Researcher: A helical tyrosine stands out among the aromatic residues at this site on a PAS fold-4 domain-containing protein from an unclassified Pedobacter.

The target sequence is: MYQKSFLPYYQLFDHSPVSAAILDVDRFKLEMVNEKMLELWGRSASIINLPLLDVLPELANQEYPEILKQVAKTGELWKEEGARVKLNRGGQMENVYVDYSYTPIFNKDHKASAILVMATDVTALEINRLMVAQSERNLRTLVLSAPVPMCIYKGAGFQIEVVNNLMLELGQDWQRKYLPVLQHVYHNGVPYSFIENGFQYAYTPLFDGNSGITGVCLIASRVLN

The starting minibinder, with 63 residues and three helices, is: GLSEEEREEIEEIYEELVRDYEEAAREYGPSVLLEYQYVRQLMRRLAKRFPAYYRRVFVEARQ

Computed backbone of the complex, before any changes:
């Protein structure tokens, strides 16, 4: 019996760290499927030589079969980053995020006869991106709804990232007038506050998780007599 | 099993496709697409000419 080590080019395909499969264009039968693609789909090698939608019926109502038909028809490569695909893995429907491509393989007549599918599971990365985006939306909501004047500056250029109406109602003097305070807090990474015209202005540096200062938060509160 | 003549034919198919790939890679540069097209040609030839060998090496070995 020949072993996989006897056919080194097949081993490069089968053991590639990138999920790969080759489909014919007739019925999108799975001519070749490597180990990483079997893992991604949650299937065994028994799916080889069967039509894609017979073995992955969960794809039927998603955009991918139509995209495959267009690639087969036009002969134009398709690729997408961060695509969400719903897969039935182990009896459970899961959202998996992939960077993928559909690359046509041409016959002698310059017509697409097969499609190379390549995919990389980026689920962990996309979940982190979604969590950061949600955190940013939560911060904006808190600032916009806060019962005190509030403004958040971003970066060394001090672009206003979000400001609420209460802060805008104080006029525009605070933007220019207190620029030296903003610079001090940003560059030294220390909070600073002061009282002027019946308000306490508090500037607080904002940090990311691993690097330096990303911005400054300004809160103004009325000082009661 | 495979006869000695059949084993020799399989080895010739392998060697021919390796030479053809290496020539193409020198002329056009190596790529994943070129490699996988070459592996596809090998598997299609073996599946057609030697279906029992093909199943044993490329299907059953993955179980």
């Amino acid at each position: 019996m020949y072993q996989k080590s006897f056919l080194p080019y097949y081993q490069l395909f089968d053991h590639s760290p990138v999920s790969a499969a080759i489909l014919d264009v007739d019925r999108f039968k799975l001519e070749m499927v490597n180990e990483k693609m079997l893992e991604l789909w949650g299937r065994s090698a028994s799916i080889i030589n069967l039509p894609l939608l017979d073995v992955l019926p969960e794809l039927a109502n998603q955009e991918y079969p139509e995209i495959l038909k267009q690639v087969a028809k036009t002969g134009e490569l398709w690729k997408e980053e961060g695509a969400r695909v719903k897969l039935n893995r182990g009896g459970q429907m899961e959202n998996v995020y992939v960077d993928y491509s559909y690359t046509p393989i041409f016959n002698k007549d310059h017509k697409a006869s097969a499609i190379l599918v390549m995919a990389t599971d980026v689920t962990a990365l996309e979940i982190n991106r979604l969590m950061v985006a949600q955190s940013e939306r939560n911060l904006r909501t808190l600032v916009l709804s806060a019962p005190v004047p509030m403004c958040i500056y971003k970066g060394a250029g001090f672009q206003i990232e979000v400001v609420n109406n209460l802060m805008l109602e104080l006029g525009q003097d605070w933007q220019r007038k207190y620029l030296p305070v903003l610079q001090h807090v940003y560059h030294n990474g220390v909070p600073y506050s002061f009282i002027e015209n019946g308000f306490q202005y508090a500037y607080t540096p904002l940090f990311d998780g691993n690097s330096g200062i990303t911005g400054v938060c300004l809160i103004a509160s009325r000082v009661l007599n | 099993g495979l006869s000695e003549e059949e084993r020799e034919e399989i080895e010739e198919i392998y060697e021919e496709l390796v030479r053809d790939y290496e020539e193409a890679a020198r002329e056009y540069g190596p790529s994943v697409l070129l490699e996988y097209q070459y592996v596809r040609q090998l598997m299609r030839r073996l599946a057609k000419r030697f279906p029992a060998y093909y199943r044993r090496v490329f299907v059953e070995a993955r179980q």

How should I read the comparisons?

Modeller: Every structure and outcome is computed, and none has been checked by experiment. Each variant is made from and compared with the template, the best design so far.

Researcher: What does V57F do? This valine in binder helix 3 only grazes target L7.

Modeller: Predicted binding is reduced, so valine stays. The variant cannot be placed reliably on the target, which leaves the cause unclear.

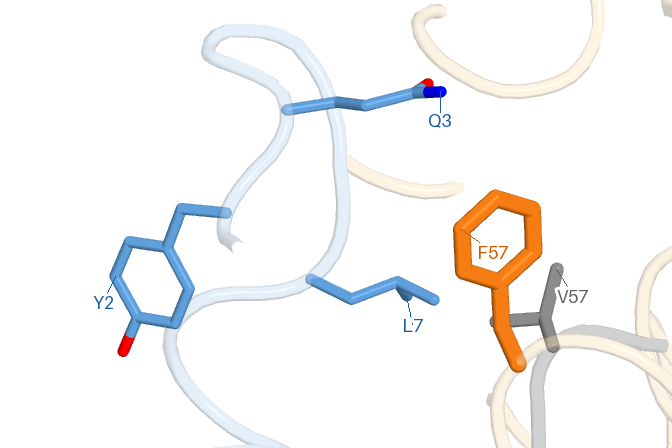
V57F near target Y2, Q3 and L7, with the old side chain gray, the new one orange and target residues blue. Only one of the repeated predictions is pictured each time, with dashes for its possible hydrogen bonds; the text goes by what most predictions agree on, which may be fewer bonds.

Researcher: And E35L, in helix 2, where the glutamate has no lasting contact with the target?

Modeller: It ranks higher and becomes the template. Leucine rests against target Y9 and L12, and binder E22 gains a hydrogen bond to that tyrosine. A nonpolar side chain probably covers this greasy patch better than a charged one.

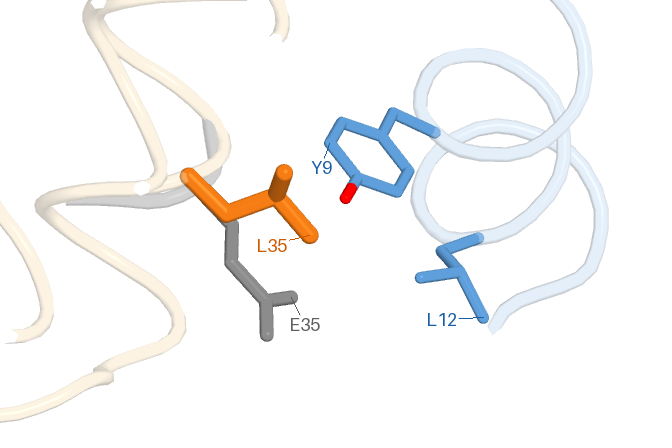
E35L beside target Y9 and L12.

Researcher: Binder R62, in helix 3, forms a salt bridge with target D14 and a hydrogen bond to the backbone of target V33. What about R62M?

Modeller: The calculation strongly disfavors it, and arginine stays. No dependable binding arrangement emerges, plausibly because methionine offers length without a charge or a hydrogen bond donor.

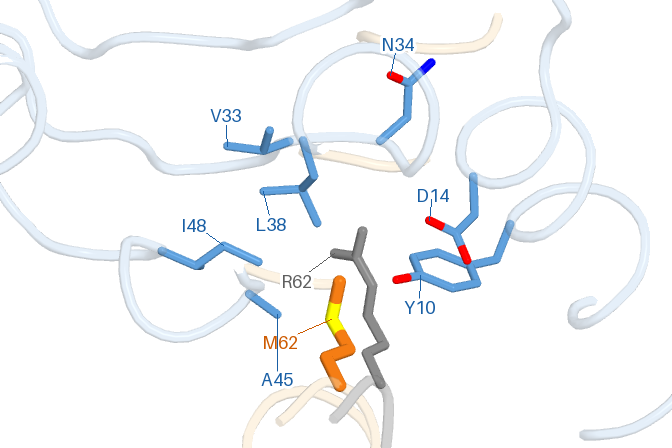
R62M with target Y10, D14 and V33.

Researcher: What happens with V39I? The valine, in helix 2, sits against target F6, Y10 and M32.

Modeller: Predicted binding is essentially unchanged, and the template keeps valine. Isoleucine meets the same residues, so its extra carbon seems to reach nothing new.

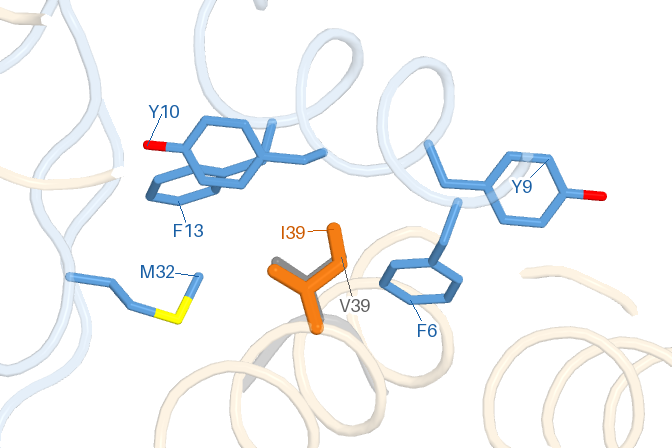
V39I among target F6, Y10 and M32.

Researcher: And R62V, replacing the arginine that engages target D14 and V33?

Modeller: It ranks far lower and is dropped. Its placement is uncertain, but a short, nonpolar side chain can make neither of arginine's polar interactions, which likely accounts for the fall.

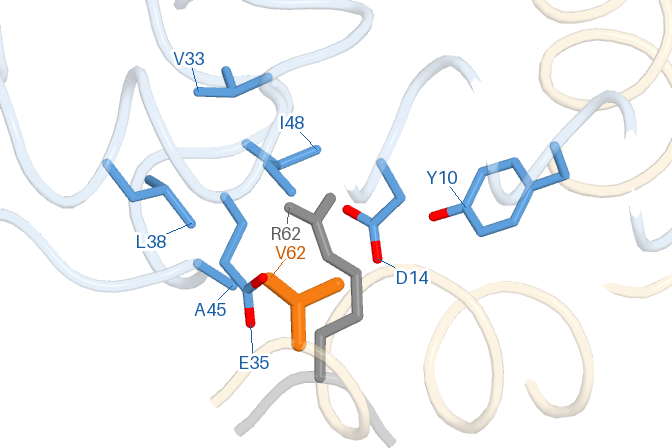
R62V near target D14, V33 and L38.

Researcher: How does R62K fare against those same partners of the arginine?

Modeller: About level with the template, which retains arginine. Lysine preserves the salt bridge and backbone hydrogen bond and leans on target A45 and I48, while binder F58 loses target L7. Either positively charged donor appears to serve.

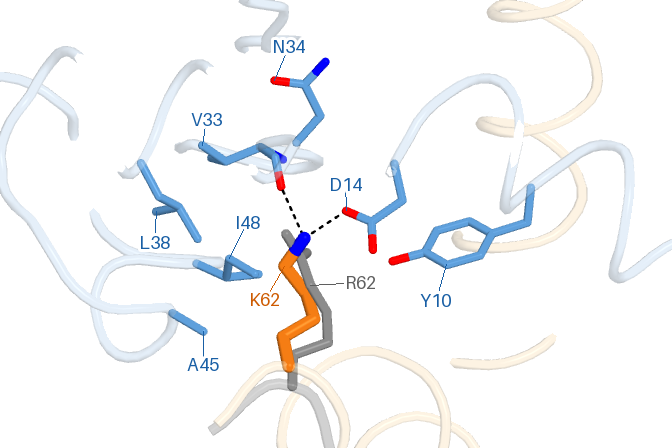
R62K with target D14, V33, A45 and I48.

Researcher: In helix 1, binder Y14 lies against target S5 and F6. What follows from Y14V?

Modeller: The variant is expected to be a weaker binder, so tyrosine stays. Valine keeps only F6, and binder L17 and V18 lose their hold on that ring. Binder L46 and F58 pick it up, and binder Y36 gains a hydrogen bond to target S16, but these apparently fail to offset looser packing along helix 1.

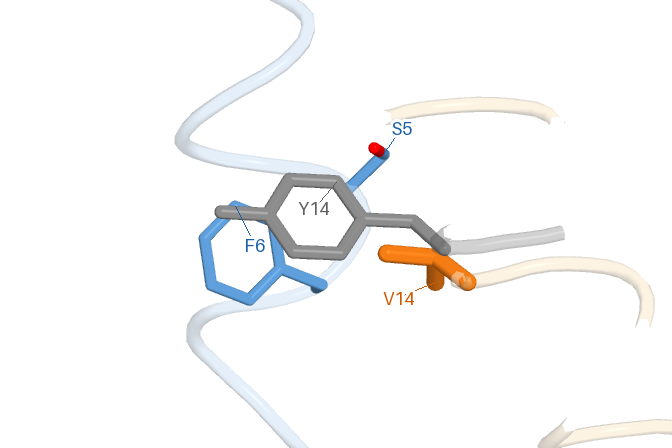
Y14V beside target S5 and F6.

Researcher: What about R62E, again where arginine meets target D14 and V33?

Modeller: Predicted binding is sharply reduced, and the template stands. Glutamate puts a negative charge close to D14, probably turning attraction into repulsion. Binder L17 also loses target F6, and binder F58 loses target L7.

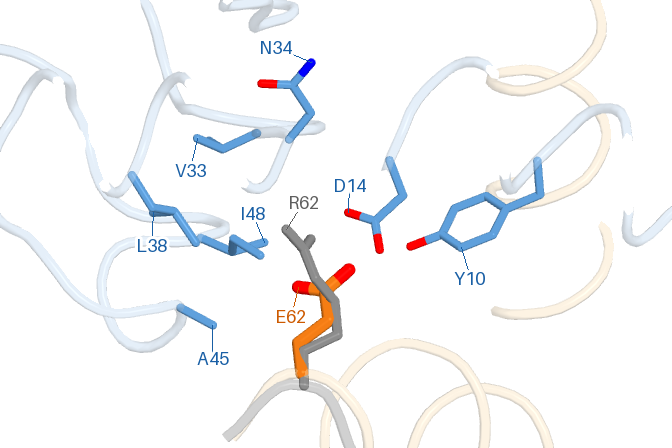
R62E near target D14 and V33.

Researcher: Binder R40, in helix 2, touches target I22 and M32 and forms a salt bridge with target E31. What does R40M do?

Modeller: It is expected to reduce affinity greatly, so arginine remains. The modelled complex is unreliable here. Methionine could supply nonpolar contact but cannot pair with E31, which suggests that the charged group matters.

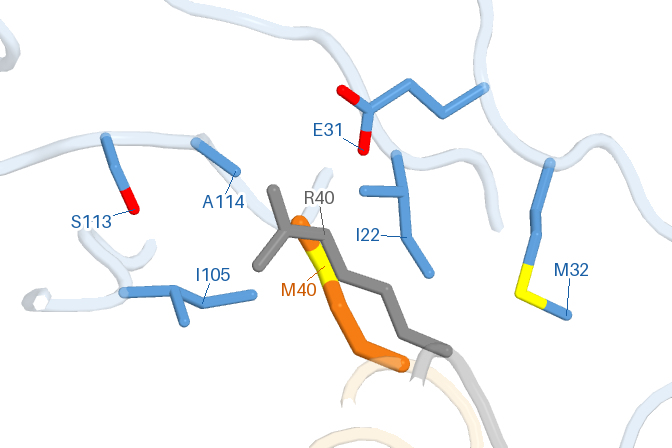
R40M with target I22, E31 and M32.

Researcher: And V39L, at the valine contacting target F6, Y10 and M32?

Modeller: Predicted binding is improved, and leucine joins the template. It keeps those partners and adds target Y9 and F13. Leucine branches farther from the backbone than valine or isoleucine, which may help it fill this aromatic hollow. Neighbors also adjust: binder R40 trades target M32 for A114, binder F58 trades target L7 for F6, and binder M43 leaves target Y10.

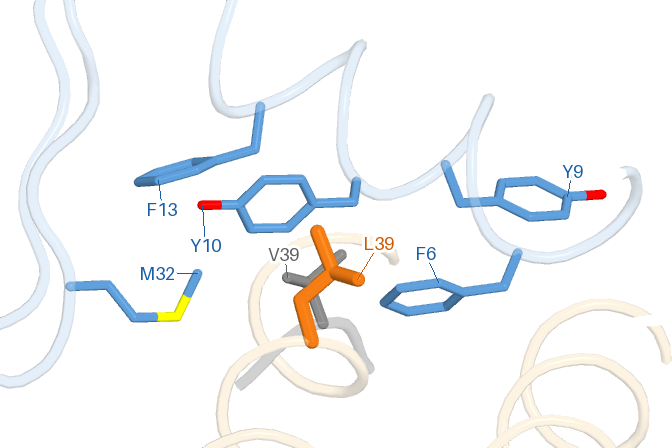
V39L among target F6, Y9, Y10, F13 and M32.

Researcher: Binder Y36, also in helix 2, presses on target F13 and L116. How does Y36F compare?

Modeller: It ranks far lower, so tyrosine is kept. Phenylalanine touches the same residues. Elsewhere, binder M43 regains target Y10, while binder L39 and F58 lose target M32 and F6, respectively. The hydroxyl seems important, though these contacts do not explain so large an effect.

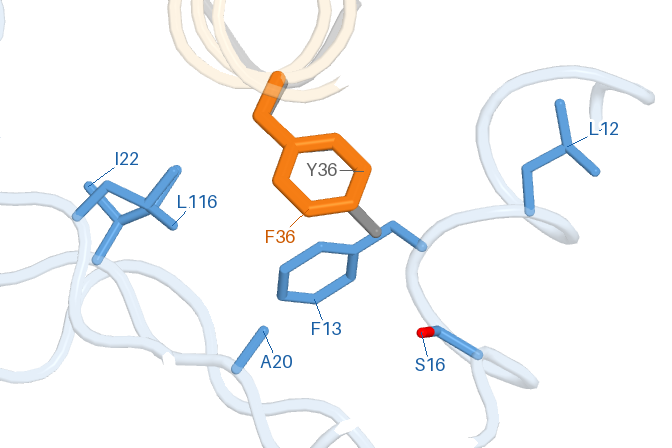
Y36F near target F13, S16 and L116.

Researcher: What of E15F, at a helix 1 glutamate with no consistent target partner?

Modeller: The ranking hardly moves, and the change is not carried forward. The ring reaches target Q3, binder M43 gains target Y10, and binder F58 loses target F6. Contact with a polar loop residue may simply be worth little.

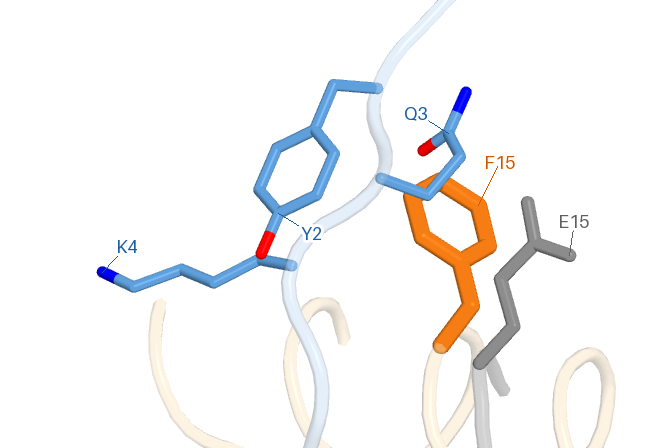
E15F beside target Y2, Q3 and K4.

Researcher: And Y14R? In this template, the tyrosine rests on target F6.

Modeller: That is disfavored by the calculation and set aside. Arginine still touches F6, while binder V18 gains target K4 and binder L39 loses target M32. Taken with the valine variant, this suggests that an aromatic ring suits the position better.

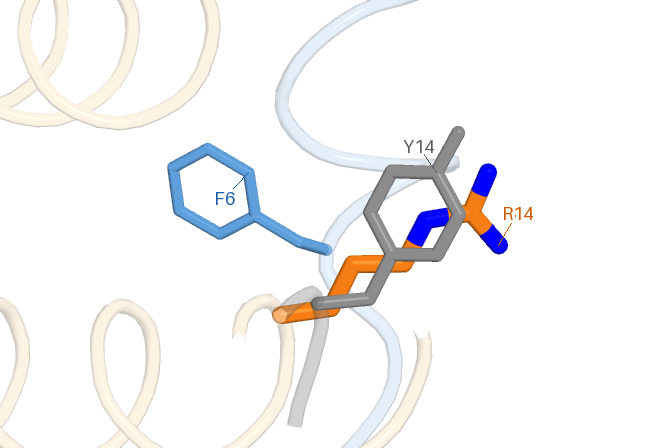
Y14R next to target F6.

Researcher: Binder L39 is surrounded by target F6, Y9, Y10, F13 and M32. What does L39Y give?

Modeller: A variant expected to be a much weaker binder, so leucine stays. It has no well-defined position on the target. Tyrosine is probably too bulky or too polar for a hollow that accepts valine and isoleucine and favors leucine.

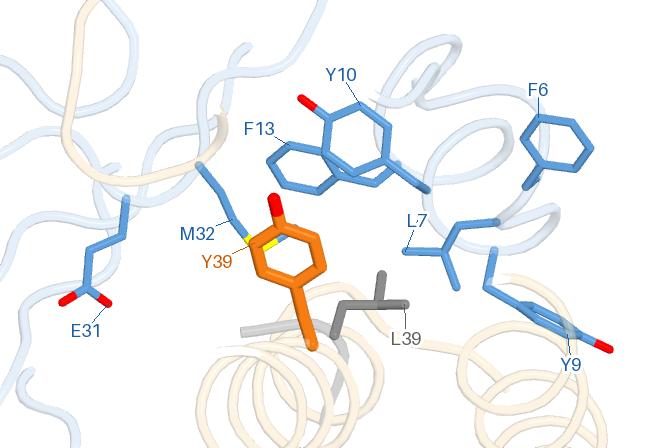
L39Y among target F6, Y9, Y10, F13 and M32.

Researcher: How about L17F? This helix 1 leucine currently makes no persistent target contact.

Modeller: The change is expected to enhance affinity, and it enters the template. Phenylalanine reaches target F6 and Y9, and binder M43 also gains contact with F6. The larger ring likely spans a gap to those aromatic side chains that leucine cannot reliably close.

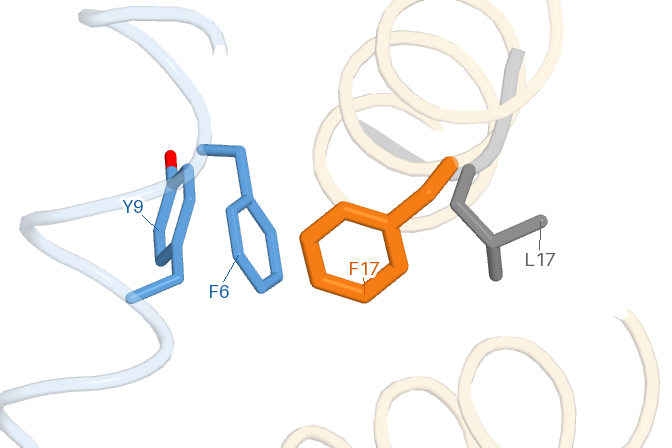
L17F beside target F6 and Y9.

Researcher: And E15S, where the glutamate now just brushes target Q3?

Modeller: Predicted binding is about the same, and glutamate remains. Serine also only skims Q3. With phenylalanine similarly neutral, this position looks peripheral.

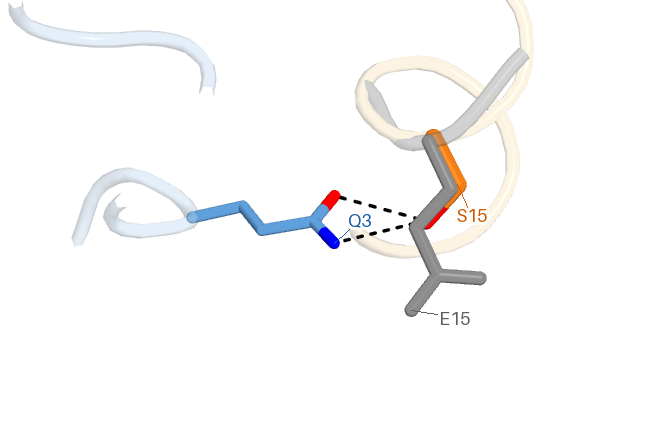
E15S near target Q3.

Researcher: Binder L35 covers target Y9 and L12. What happens with L35F?

Modeller: It ranks far lower, and leucine is retained. Phenylalanine keeps both partners, but helix 1 suffers: binder V18 loses target F6, binder Y21 loses target Y9, and binder E22 loses its hydrogen bond to Y9. The ring may crowd that helix away, so the position seems to need a nonpolar residue of moderate size.

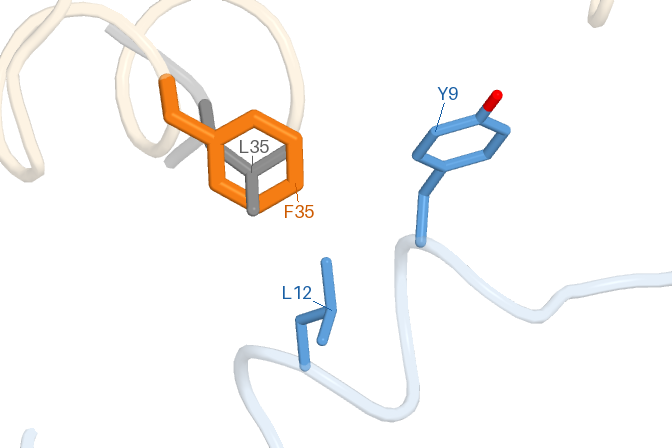
L35F with target Y9 and L12.

Researcher: Which design comes out best overall?

Modeller: The one carrying E35L, V39L and L17F. It ranks far higher than the start, and its interface is predicted with confidence.

Its sequence is: GLSEEEREEIEEIYEEFVRDYEEAAREYGPSVLLLYQYLRQLMRRLAKRFPAYYRRVFVEARQ

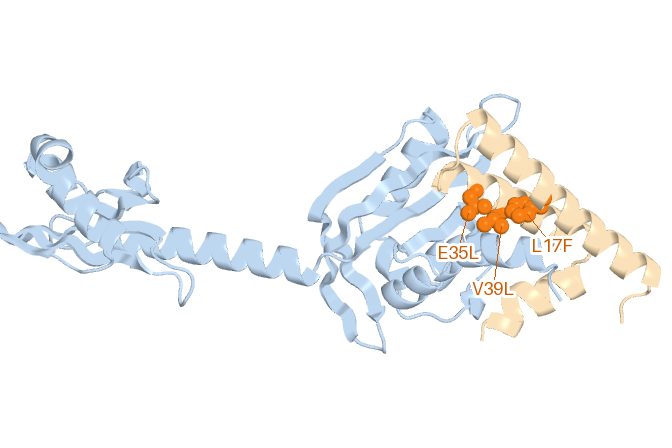
The whole final complex, with the target pale blue, the binder pale orange and the changed side chains F17, L35 and L39 as orange spheres.

Researcher: What does this target want from a binder?

Modeller: The predictions favor closely fitted nonpolar packing around target F6, Y9, Y10, L12 and F13. On the binder, that means leucine at 35 and 39, phenylalanine at 17, and tyrosine at 14 and 36, with the hydroxyl at 36 retained. They also favor positive charges facing the target's acids: arginine at 40 for E31, and arginine or lysine at 62 for D14 and the nearby V33 backbone. Binder position 15 appears tolerant.

They disfavor neutral or acidic replacements at binder position 62, methionine at 40, valine or arginine at 14, and aromatic rings at 35, 39 or 57. Added bulk appears to help where it reaches a nonpolar surface and has room to fit.